The target was a DUF3768 domain-containing protein from Alphaproteobacteria.

Target sequence: MSGRDENTRACNIQAENRAAQIAALNDAFRAGASSGTFAITQGVIALGRGAVVQIMERVQSFTAFYTDNDPYGERDFGAFEWLGQLIYWKIDYYDRQMWQGSPDPADPAVTTRVLTIMLASEY

Starting minibinder sequence: MRRMSLAEVLDELAEDLRANGVKVKAIYVFSPDDTLLVEVDPPDDEDAVRIAERVVPRFREYWGFRLEVRRRRR

This is the structural model for those sequences.
Amino acid sequence: MSGRDENTRACNIQAENRAAQIAALNDAFRAGASSGTFAITQGVIALGRGAVVQIMERVQSFTAFYTDNDPYGERDFGAFEWLGQLIYWKIDYYDRQMWQGSPDPADPAVTTRVLTIMLASEY
Amino acid sequence: MRRMSLAEVLDELAEDLRANGVKVKAIYVFSPDDTLLVEVDPPDDEDAVRIAERVVPRFREYWGFRLEVRRRRR
Repeated sequence: MSGRDENTRACNIQAENRAAQIAALNDAFRAGASSGTFAITQGVIALGRGAVVQIMERVQSFTAFYTDNDPYGERDFGAFEWLGQLIYWKIDYYDRQMWQGSPDPADPAVTTRVLTIMLASEY
Repeated sequence: MRRMSLAEVLDELAEDLRANGVKVKAIYVFSPDDTLLVEVDPPDDEDAVRIAERVVPRFREYWGFRLEVRRRRR
């Protein structure tokens, strides 16, 4: 067996560990346990009375992650139907000034998380 | 009067803005600063900004949040 195969396996384990760290931070943020920025778009706002309450509850309780829709295991995106509307939510990672992407999404000290809830048509 | 959750506050704000004819591009919540920011659509619609500024102060005491209306995108 070549050393290259062992290095590839070690790199895969490191990537999985980092994704798990990021996913745990994303779960905590989505559940309201950590600080960040939350955004609700025009399409969701327009759905009418009670929509924001119900949709936010669905986002907070979302667990339907599979390899198909979460291939990197970061749990940073999801989709569900609400009364015939396809809703997307996603978490983006910015630096603390929100000028560009985070230098390290696994480090909350240098990361601002933004959770956006939107219609799929607005994505 | 019971305290409203953030989701309930956002739902009521969205409904009142719609009822007053304000087109909203997004509502942002900044934590831990507890600031809600309403972004009108288009962002330079001065009539929408003026109307939204009349609606937003009504909710200030309910929310414990600082509410702002964005005039221009930065």

All structures and effects reported here were computed predictions, not measurements.

## Step 1: E12→S/R74→Q

Binder E12, in the first helix, formed a salt bridge with target R49, while binder R74 had no persistent partner on the target. With E12→S/R74→Q in the binder, predicted affinity held. Neither new residue engaged the target, suggesting that the salt bridge was dispensable. The starting design remained the current lead.

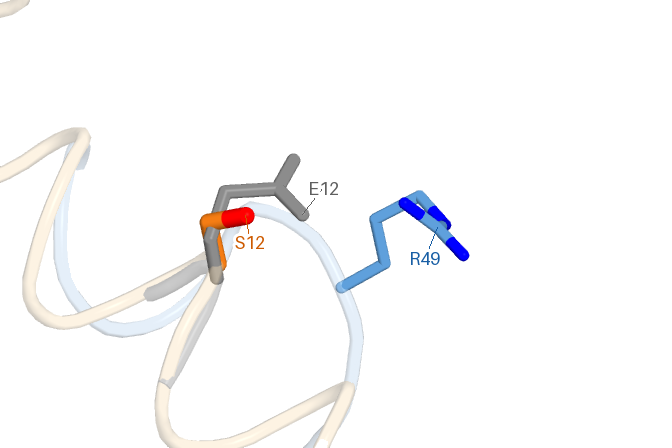
E12→S beside target R49, with the old side chain in gray, the new one in orange and the target in blue. These views use one predicted model apiece and draw its polar contacts as dashes; the description keeps to bonds found in a majority of the models.

## Step 2: L10→Y/P32→N

Binder helix residue L10 rested against target F38, I40 and M56, and binder loop residue P32 against target S35. L10→Y/P32→N rendered the modelled binding far weaker and was discarded. The binder could not be placed reliably on the target. Tyrosine may have been too bulky or polar for this hydrophobic site, although its effect was not separated from that of N32.

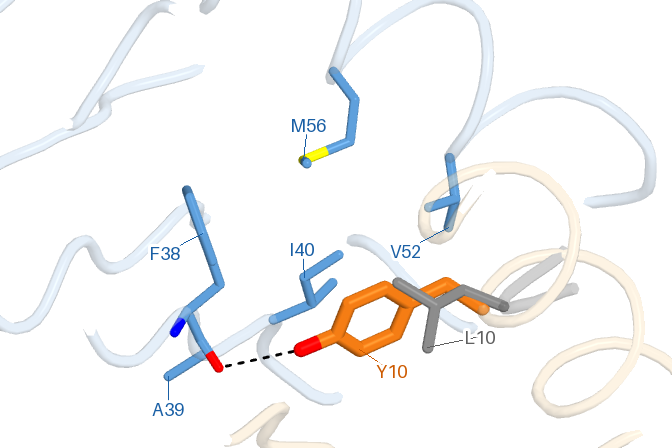
L10→Y with target F38, I40, V52 and M56.

## Step 3: E15→K/F30→Y

Binder E15 lay against target R49, and F30, on the binder's first strand, against target T37. Predicted affinity was sharply down for E15→K/F30→Y, and the pair was dropped. No dependable binding arrangement emerged. Repulsion between the new lysine and the target arginine was plausible, but a cost from the tyrosine could not be excluded.

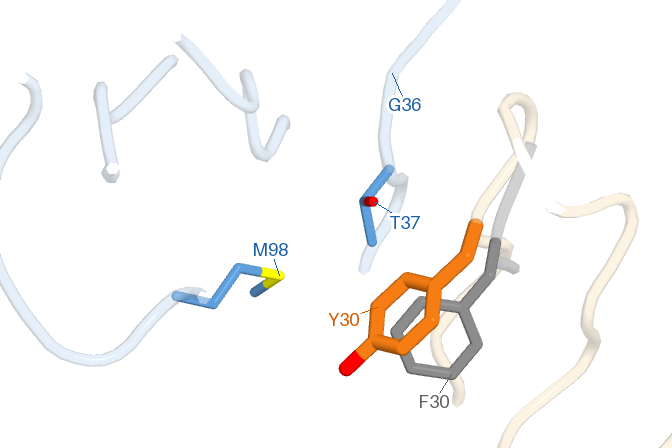
F30→Y with target G36, T37 and M98.

## Step 4: L10→A/K23→N

Binder L10 contacted target F38, I40 and M56, whereas binder loop residue K23 only grazed target Q42. Relative to the current lead, L10→A/K23→N made the predicted interaction neither stronger nor weaker, and was not kept. A10 lightly brushed target I40 and V52, and N23 made no lasting contact. The full bulk of leucine therefore seemed unnecessary at position 10.

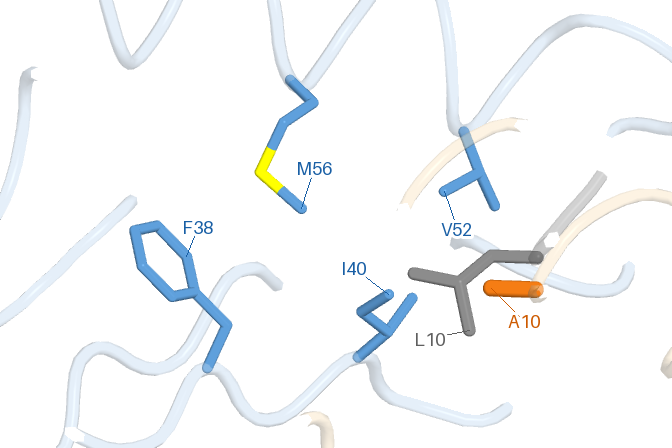
L10→A with target F38, I40, V52 and M56.

## Step 5: E8→Y/E15→D

On the binder helix, E8 just reached target V53 and E15 leaned on target R49. When E8→Y/E15→D was introduced, predicted affinity stayed about level, so the current lead stood. Y8 settled against V53 and D15 added a salt bridge to R49, while binder L10 lost contact with target F38. The new contacts may have offset that loss or simply contributed little.

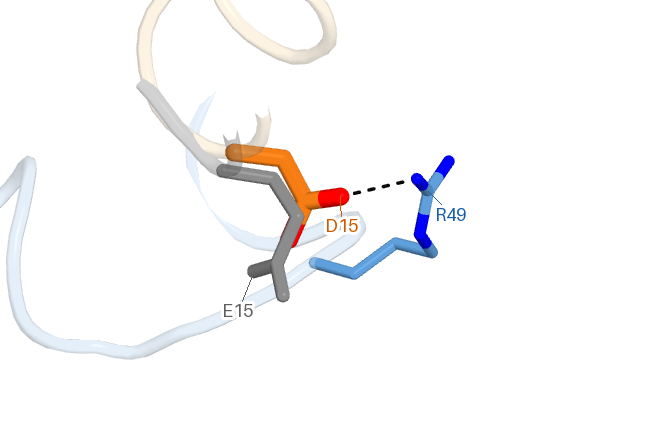
E15→D with target R49.

## Step 6: E8→L/D11→G

Binder E8 skimmed target V53. Binder D11 nestled against target R49, G50, V52 and V53 and hydrogen-bonded to the backbone of G50, A51 and V52. E8→L/D11→G left the binder with weaker predicted binding and was rejected. L8 still only skimmed V53, and G11 kept faint contacts but no hydrogen bonds. Aspartate suits the exposed backbone NH groups where a helix begins, as one did here in the target, so losing this cap was the likelier cause.

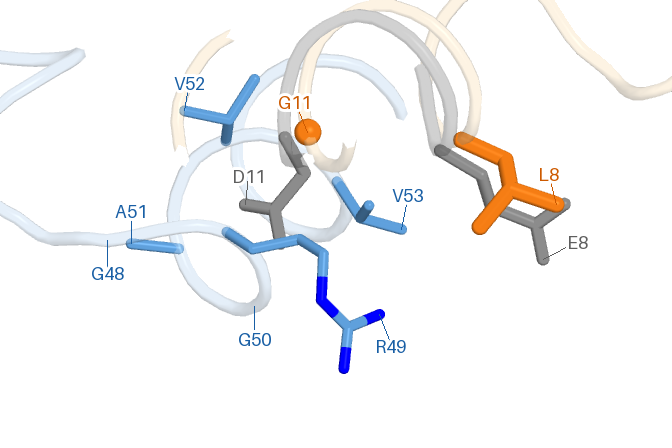
E8→L/D11→G with the target segment from G48 to V53.

## Step 7: R18→L/A26→Y

Binder helix residue R18 hydrogen-bonded to the backbone of target I45, and binder strand residue A26 sat loosely by target I40, T41 and I45. Computed affinity was essentially flat for R18→L/A26→Y, which was not retained. L18 gave up the hydrogen bond, while Y26 lay against T41. Either both changes were minor or they cancelled.

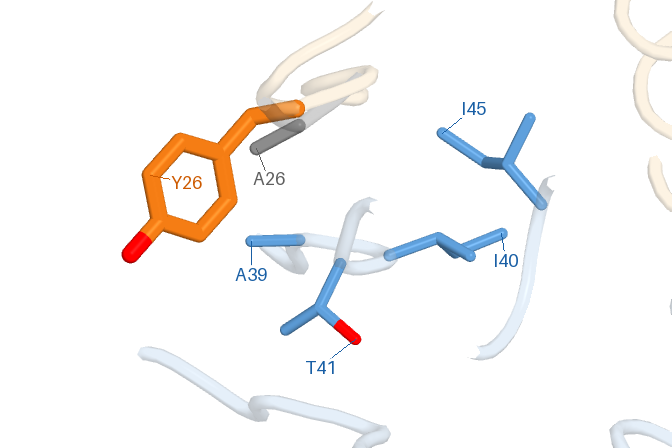
A26→Y with target A39, I40, T41 and I45.

## Step 8: A7→W/P32→E

Binder helix residue A7 touched target V53 and M56, and binder P32 touched target S35. Compared with the current lead, A7→W/P32→E made the predicted interaction stronger, and this design became the current lead. W7 spread across target F38, V52, V53 and M56 and hydrogen-bonded to Q60, while E32 formed a salt bridge with target R96. The indole probably covered the hydrophobic patch more fully, taking over F38 and M56 from binder L10, although this step could not apportion credit between the mutations.

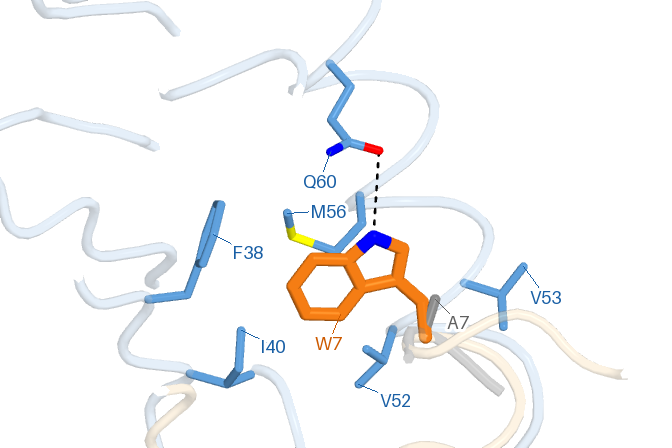
A7→W with target F38, V52, V53, M56 and Q60.

## Step 9: F30→K/E32→M

Binder F30 rested on target T37, and binder E32 paired with target R96. With F30→K/E32→M in place, predicted affinity held, and the current lead was unchanged. K30 made only glancing contact with target G36 and T37, as did M32 with target S35, G36 and R96. Neither the aromatic ring nor the salt bridge appeared essential.

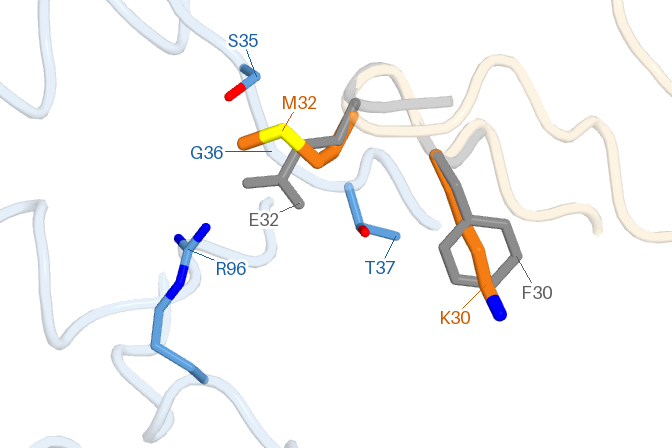
F30→K/E32→M with target S35, G36, T37 and R96.

## Step 10: V29→A/E32→L

Binder strand residue V29 met target F38 through both packing and a backbone hydrogen bond, while binder E32 bridged to target R96. V29→A/E32→L rendered the modelled binding no tighter or looser and was set aside. A29 preserved both interactions, and L32 lay against target S35. Because strand pairing uses main-chain atoms, it could presumably survive a smaller side chain.

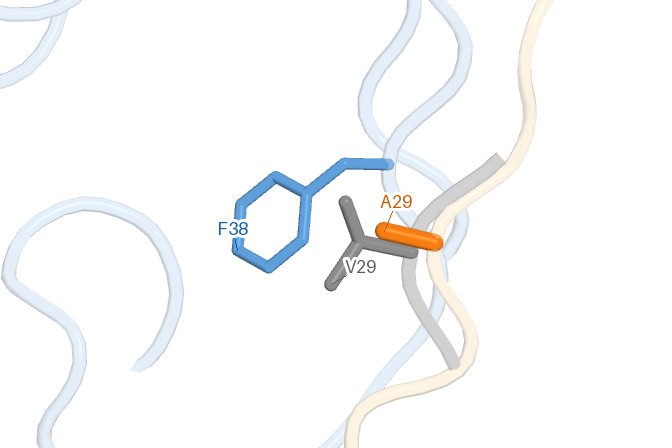
V29→A with target F38.

## Step 11: E8→K/D41→N

In the current lead, E8 lay against target V53, and loop residue D41 hydrogen-bonded to target Q42. Predicted affinity was flat for E8→K/D41→N, which was not carried forward. K8 and N41 maintained those contacts, although binder E12 lost its salt bridge to target R49. Neither position seemed to require a negative charge.

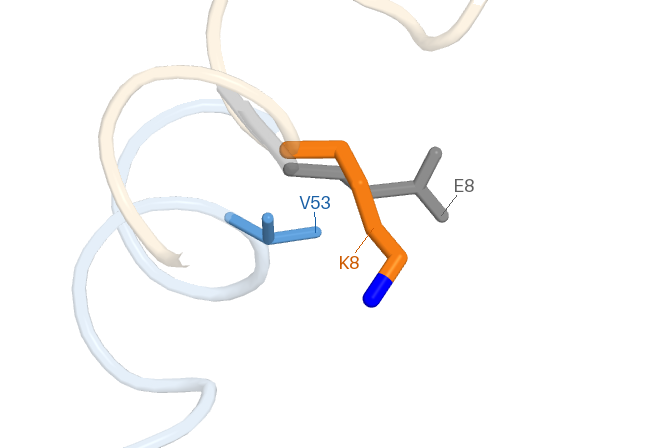
E8→K with target V53.

## Step 12: W7→L/Y28→F

Binder W7 covered target F38, V52, V53 and M56 and bonded to Q60, while binder Y28 rested on target A39. Relative to the current lead, W7→L/Y28→F weakened the predicted interaction and was rejected. L7 reached only V53 and M56, whereas F28 kept its contact with A39. Reduced coverage of the patch was the likelier explanation, although binder D11 also lost its hydrogen bond to target G50.

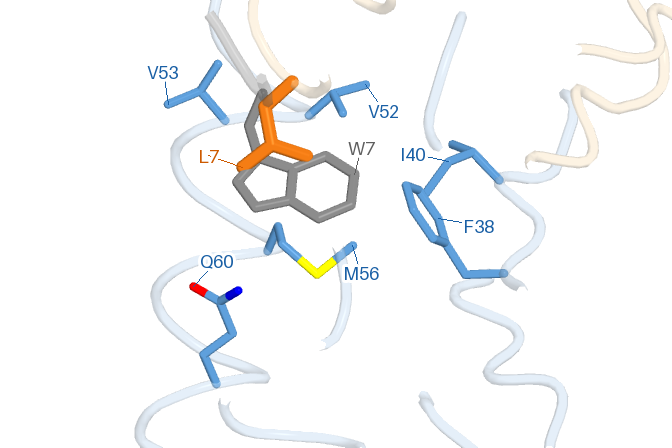
W7→L with target F38, V52, V53, M56 and Q60.

## Step 13: W7→E/I27→A

Binder W7 occupied the same patch, and binder strand residue I27 paired with the backbone of target I40 while touching target I45. When W7→E/I27→A was introduced, predicted affinity fell, and the pair was dropped. E7 retained contact with target V52, V53 and M56 but not F38 or Q60, and A27 kept only the backbone bond. Both mutations removed nonpolar contact, so either could have contributed.

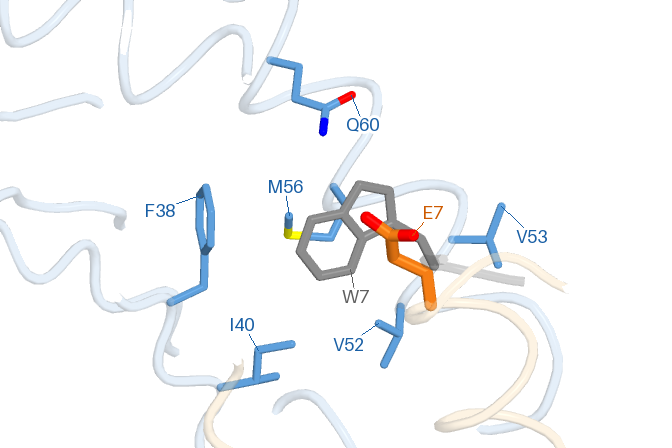
W7→E with target F38, V52, V53, M56 and Q60.

## Step 14: A19→E/S31→T

Binder helix residue A19 made no sustained contact, while binder loop residue S31 hydrogen-bonded to the backbone of target G36 through both main chain and side chain. A19→E/S31→T rendered the modelled binding tighter, and this design became the current lead. T31 kept both bonds and added contact with target F38, although binder W7 and D11 lost their packing against target V52. As E19 did not engage the target, threonine's extra methyl group was the more plausible source of the gain, but it was not tested alone.

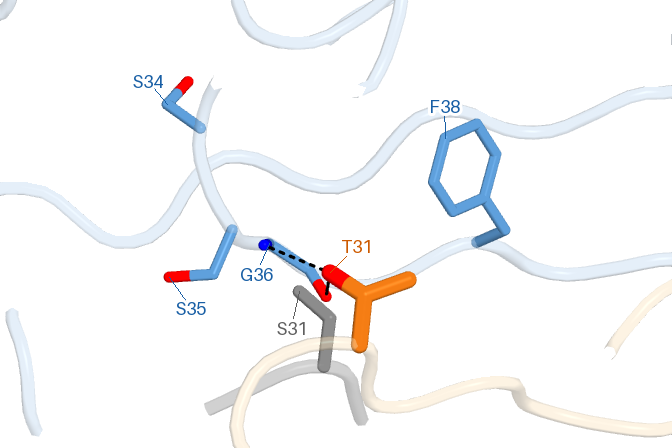
S31→T with target S34, S35, G36 and F38.

## Step 15: D11→W/D41→Q

Binder D11 now touched target R49 and bonded to the backbone of target G50, while binder D41 bonded to target Q42. Computed affinity was steeply down for D11→W/D41→Q, which was discarded. W11 lay against target I45, G48 and R49 and bonded to the I45 backbone, a partner that binder R18 lost. Q41 made no stable contact. Tryptophan's inability to cap the target helix probably mattered, though the lost bond to Q42 may have added to the cost.

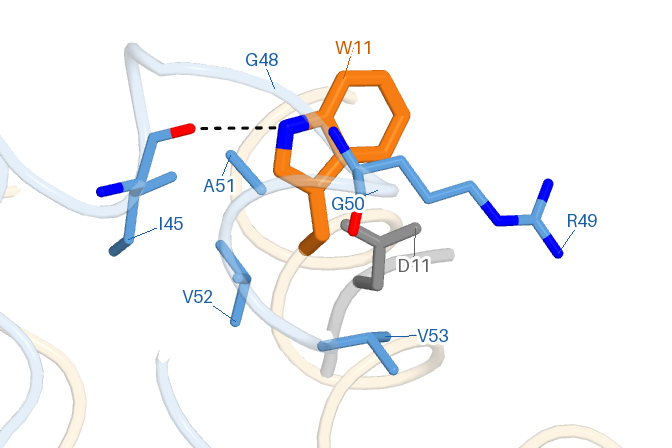
D11→W with target I45 and the segment from G48 to V53.

## Step 16: W7→E/E32→F

Binder W7 contacted target F38, V53 and M56, and binder E32 paired with target R96. Against the current lead, W7→E/E32→F made the predicted interaction weaker and was not kept. E7 touched V53 and M56 and hydrogen-bonded to target Q60 but missed F38, while F32 only grazed target S35. Since the salt bridge had been lost without evident penalty in steps 9 and 10, placing a carboxylate on the hydrophobic patch was the likelier cause.

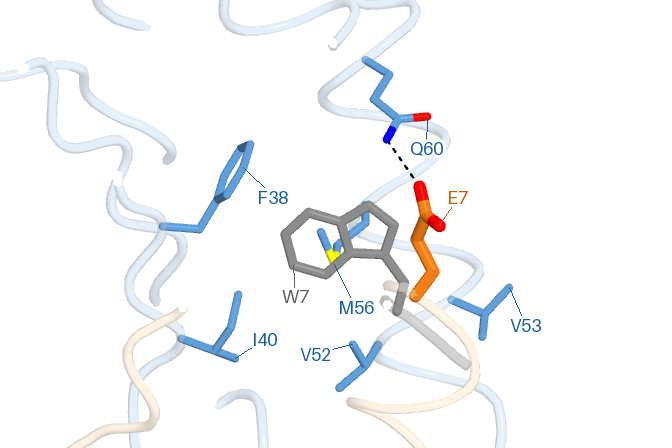
W7→E with target F38, V53, M56 and Q60.

## Step 17: R18→L/I27→L

Binder R18 bonded to the backbone of target I45, and binder I27 touched that residue while pairing with target I40. With R18→L/I27→L in the binder, predicted affinity fell, so the current lead stood. L18 lost the hydrogen bond, L27 kept both interactions, and binder E12 lost its salt bridge. Similar losses had been tolerated in steps 1 and 7, so the contacts did not clearly explain the decline.

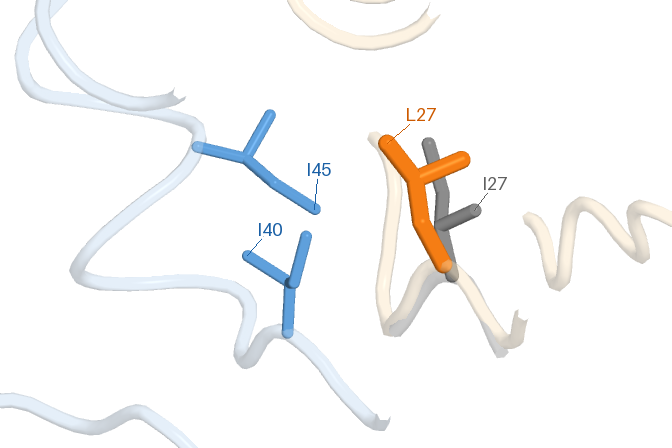
I27→L with target I40 and I45.

## Step 18: E12→Y/I27→F

Binder E12 formed a salt bridge with target R49, and binder I27 engaged target I40 and I45. E12→Y/I27→F left the modelled binding about as tight as before and was not adopted. Y12 merely brushed R49, while F27 preserved the backbone pairing and the contact with I45. Position 27 apparently had room for a larger hydrophobic group.

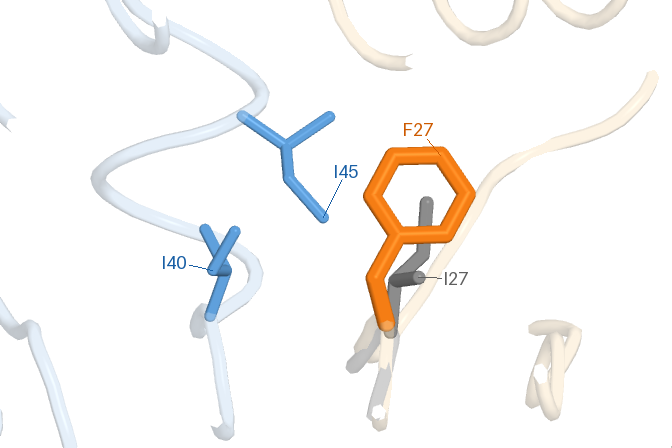
I27→F with target I40 and I45.

## Step 19: E19→L/E32→A

Binder E19 had no regular partner on the target, whereas binder E32 paired with target R96. Predicted affinity was flat for E19→L/E32→A, and the current lead was retained. L19 also stayed out of contact, and A32 only just reached target S35. Both glutamates thus seemed dispensable, pointing indirectly to W7 and T31 as the sources of the earlier gains.

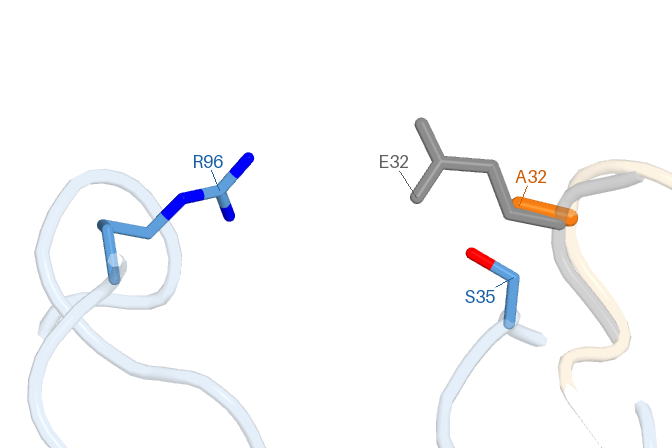
E32→A with target S35 and R96.

## Final design and preferences of the target

The best design was that of step 14, carrying A7→W/A19→E/S31→T/P32→E. It was predicted to bind far more strongly than the starting design, and its interface was modelled with confidence.

Final sequence: MRRMSLWEVLDELAEDLRENGVKVKAIYVFTEDDTLLVEVDPPDDEDAVRIAERVVPRFREYWGFRLEVRRRRR

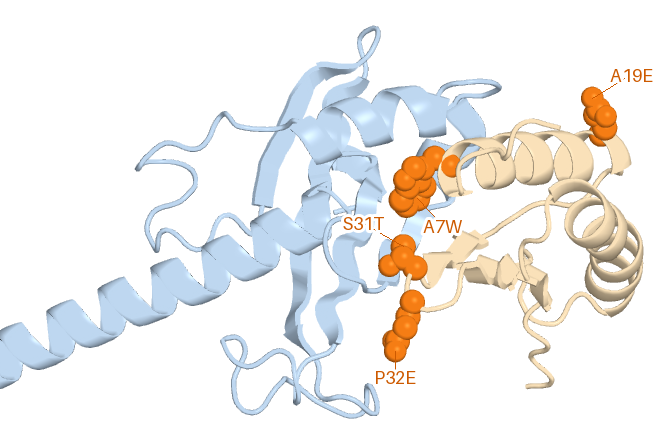
The final complex, with the target in pale blue, the binder in pale orange and side chains that differ from the start as orange spheres.

The predictions favored a binder that paired a strand and its adjoining loop, through the backbone of positions 25, 27, 29 and 31, with the target stretch from G36 to Q42, and laid a helix over the neighboring hydrophobic patch. Although mutations always came in pairs, the pattern pointed to three binder side chains: tryptophan at 7 to span target F38, V53 and M56, aspartate at 11 to cap the target helix near G50, and threonine at 31 to bond to target G36 while touching F38. Binder position 27 accommodated isoleucine or phenylalanine against target I45, whereas alanine and leucine appeared only in designs predicted to be weaker.

The predictions disfavored designs with leucine or glutamate at binder position 7, or glycine or tryptophan at 11. Tyrosine at 10 and lysine at 15 were also suspect, each belonging to a pair that left no reliable model of the complex. Binder positions 8, 12, 19, 29 and 32 accepted substitutions, and salt bridges to target R49 and R96 appeared to add little predicted affinity.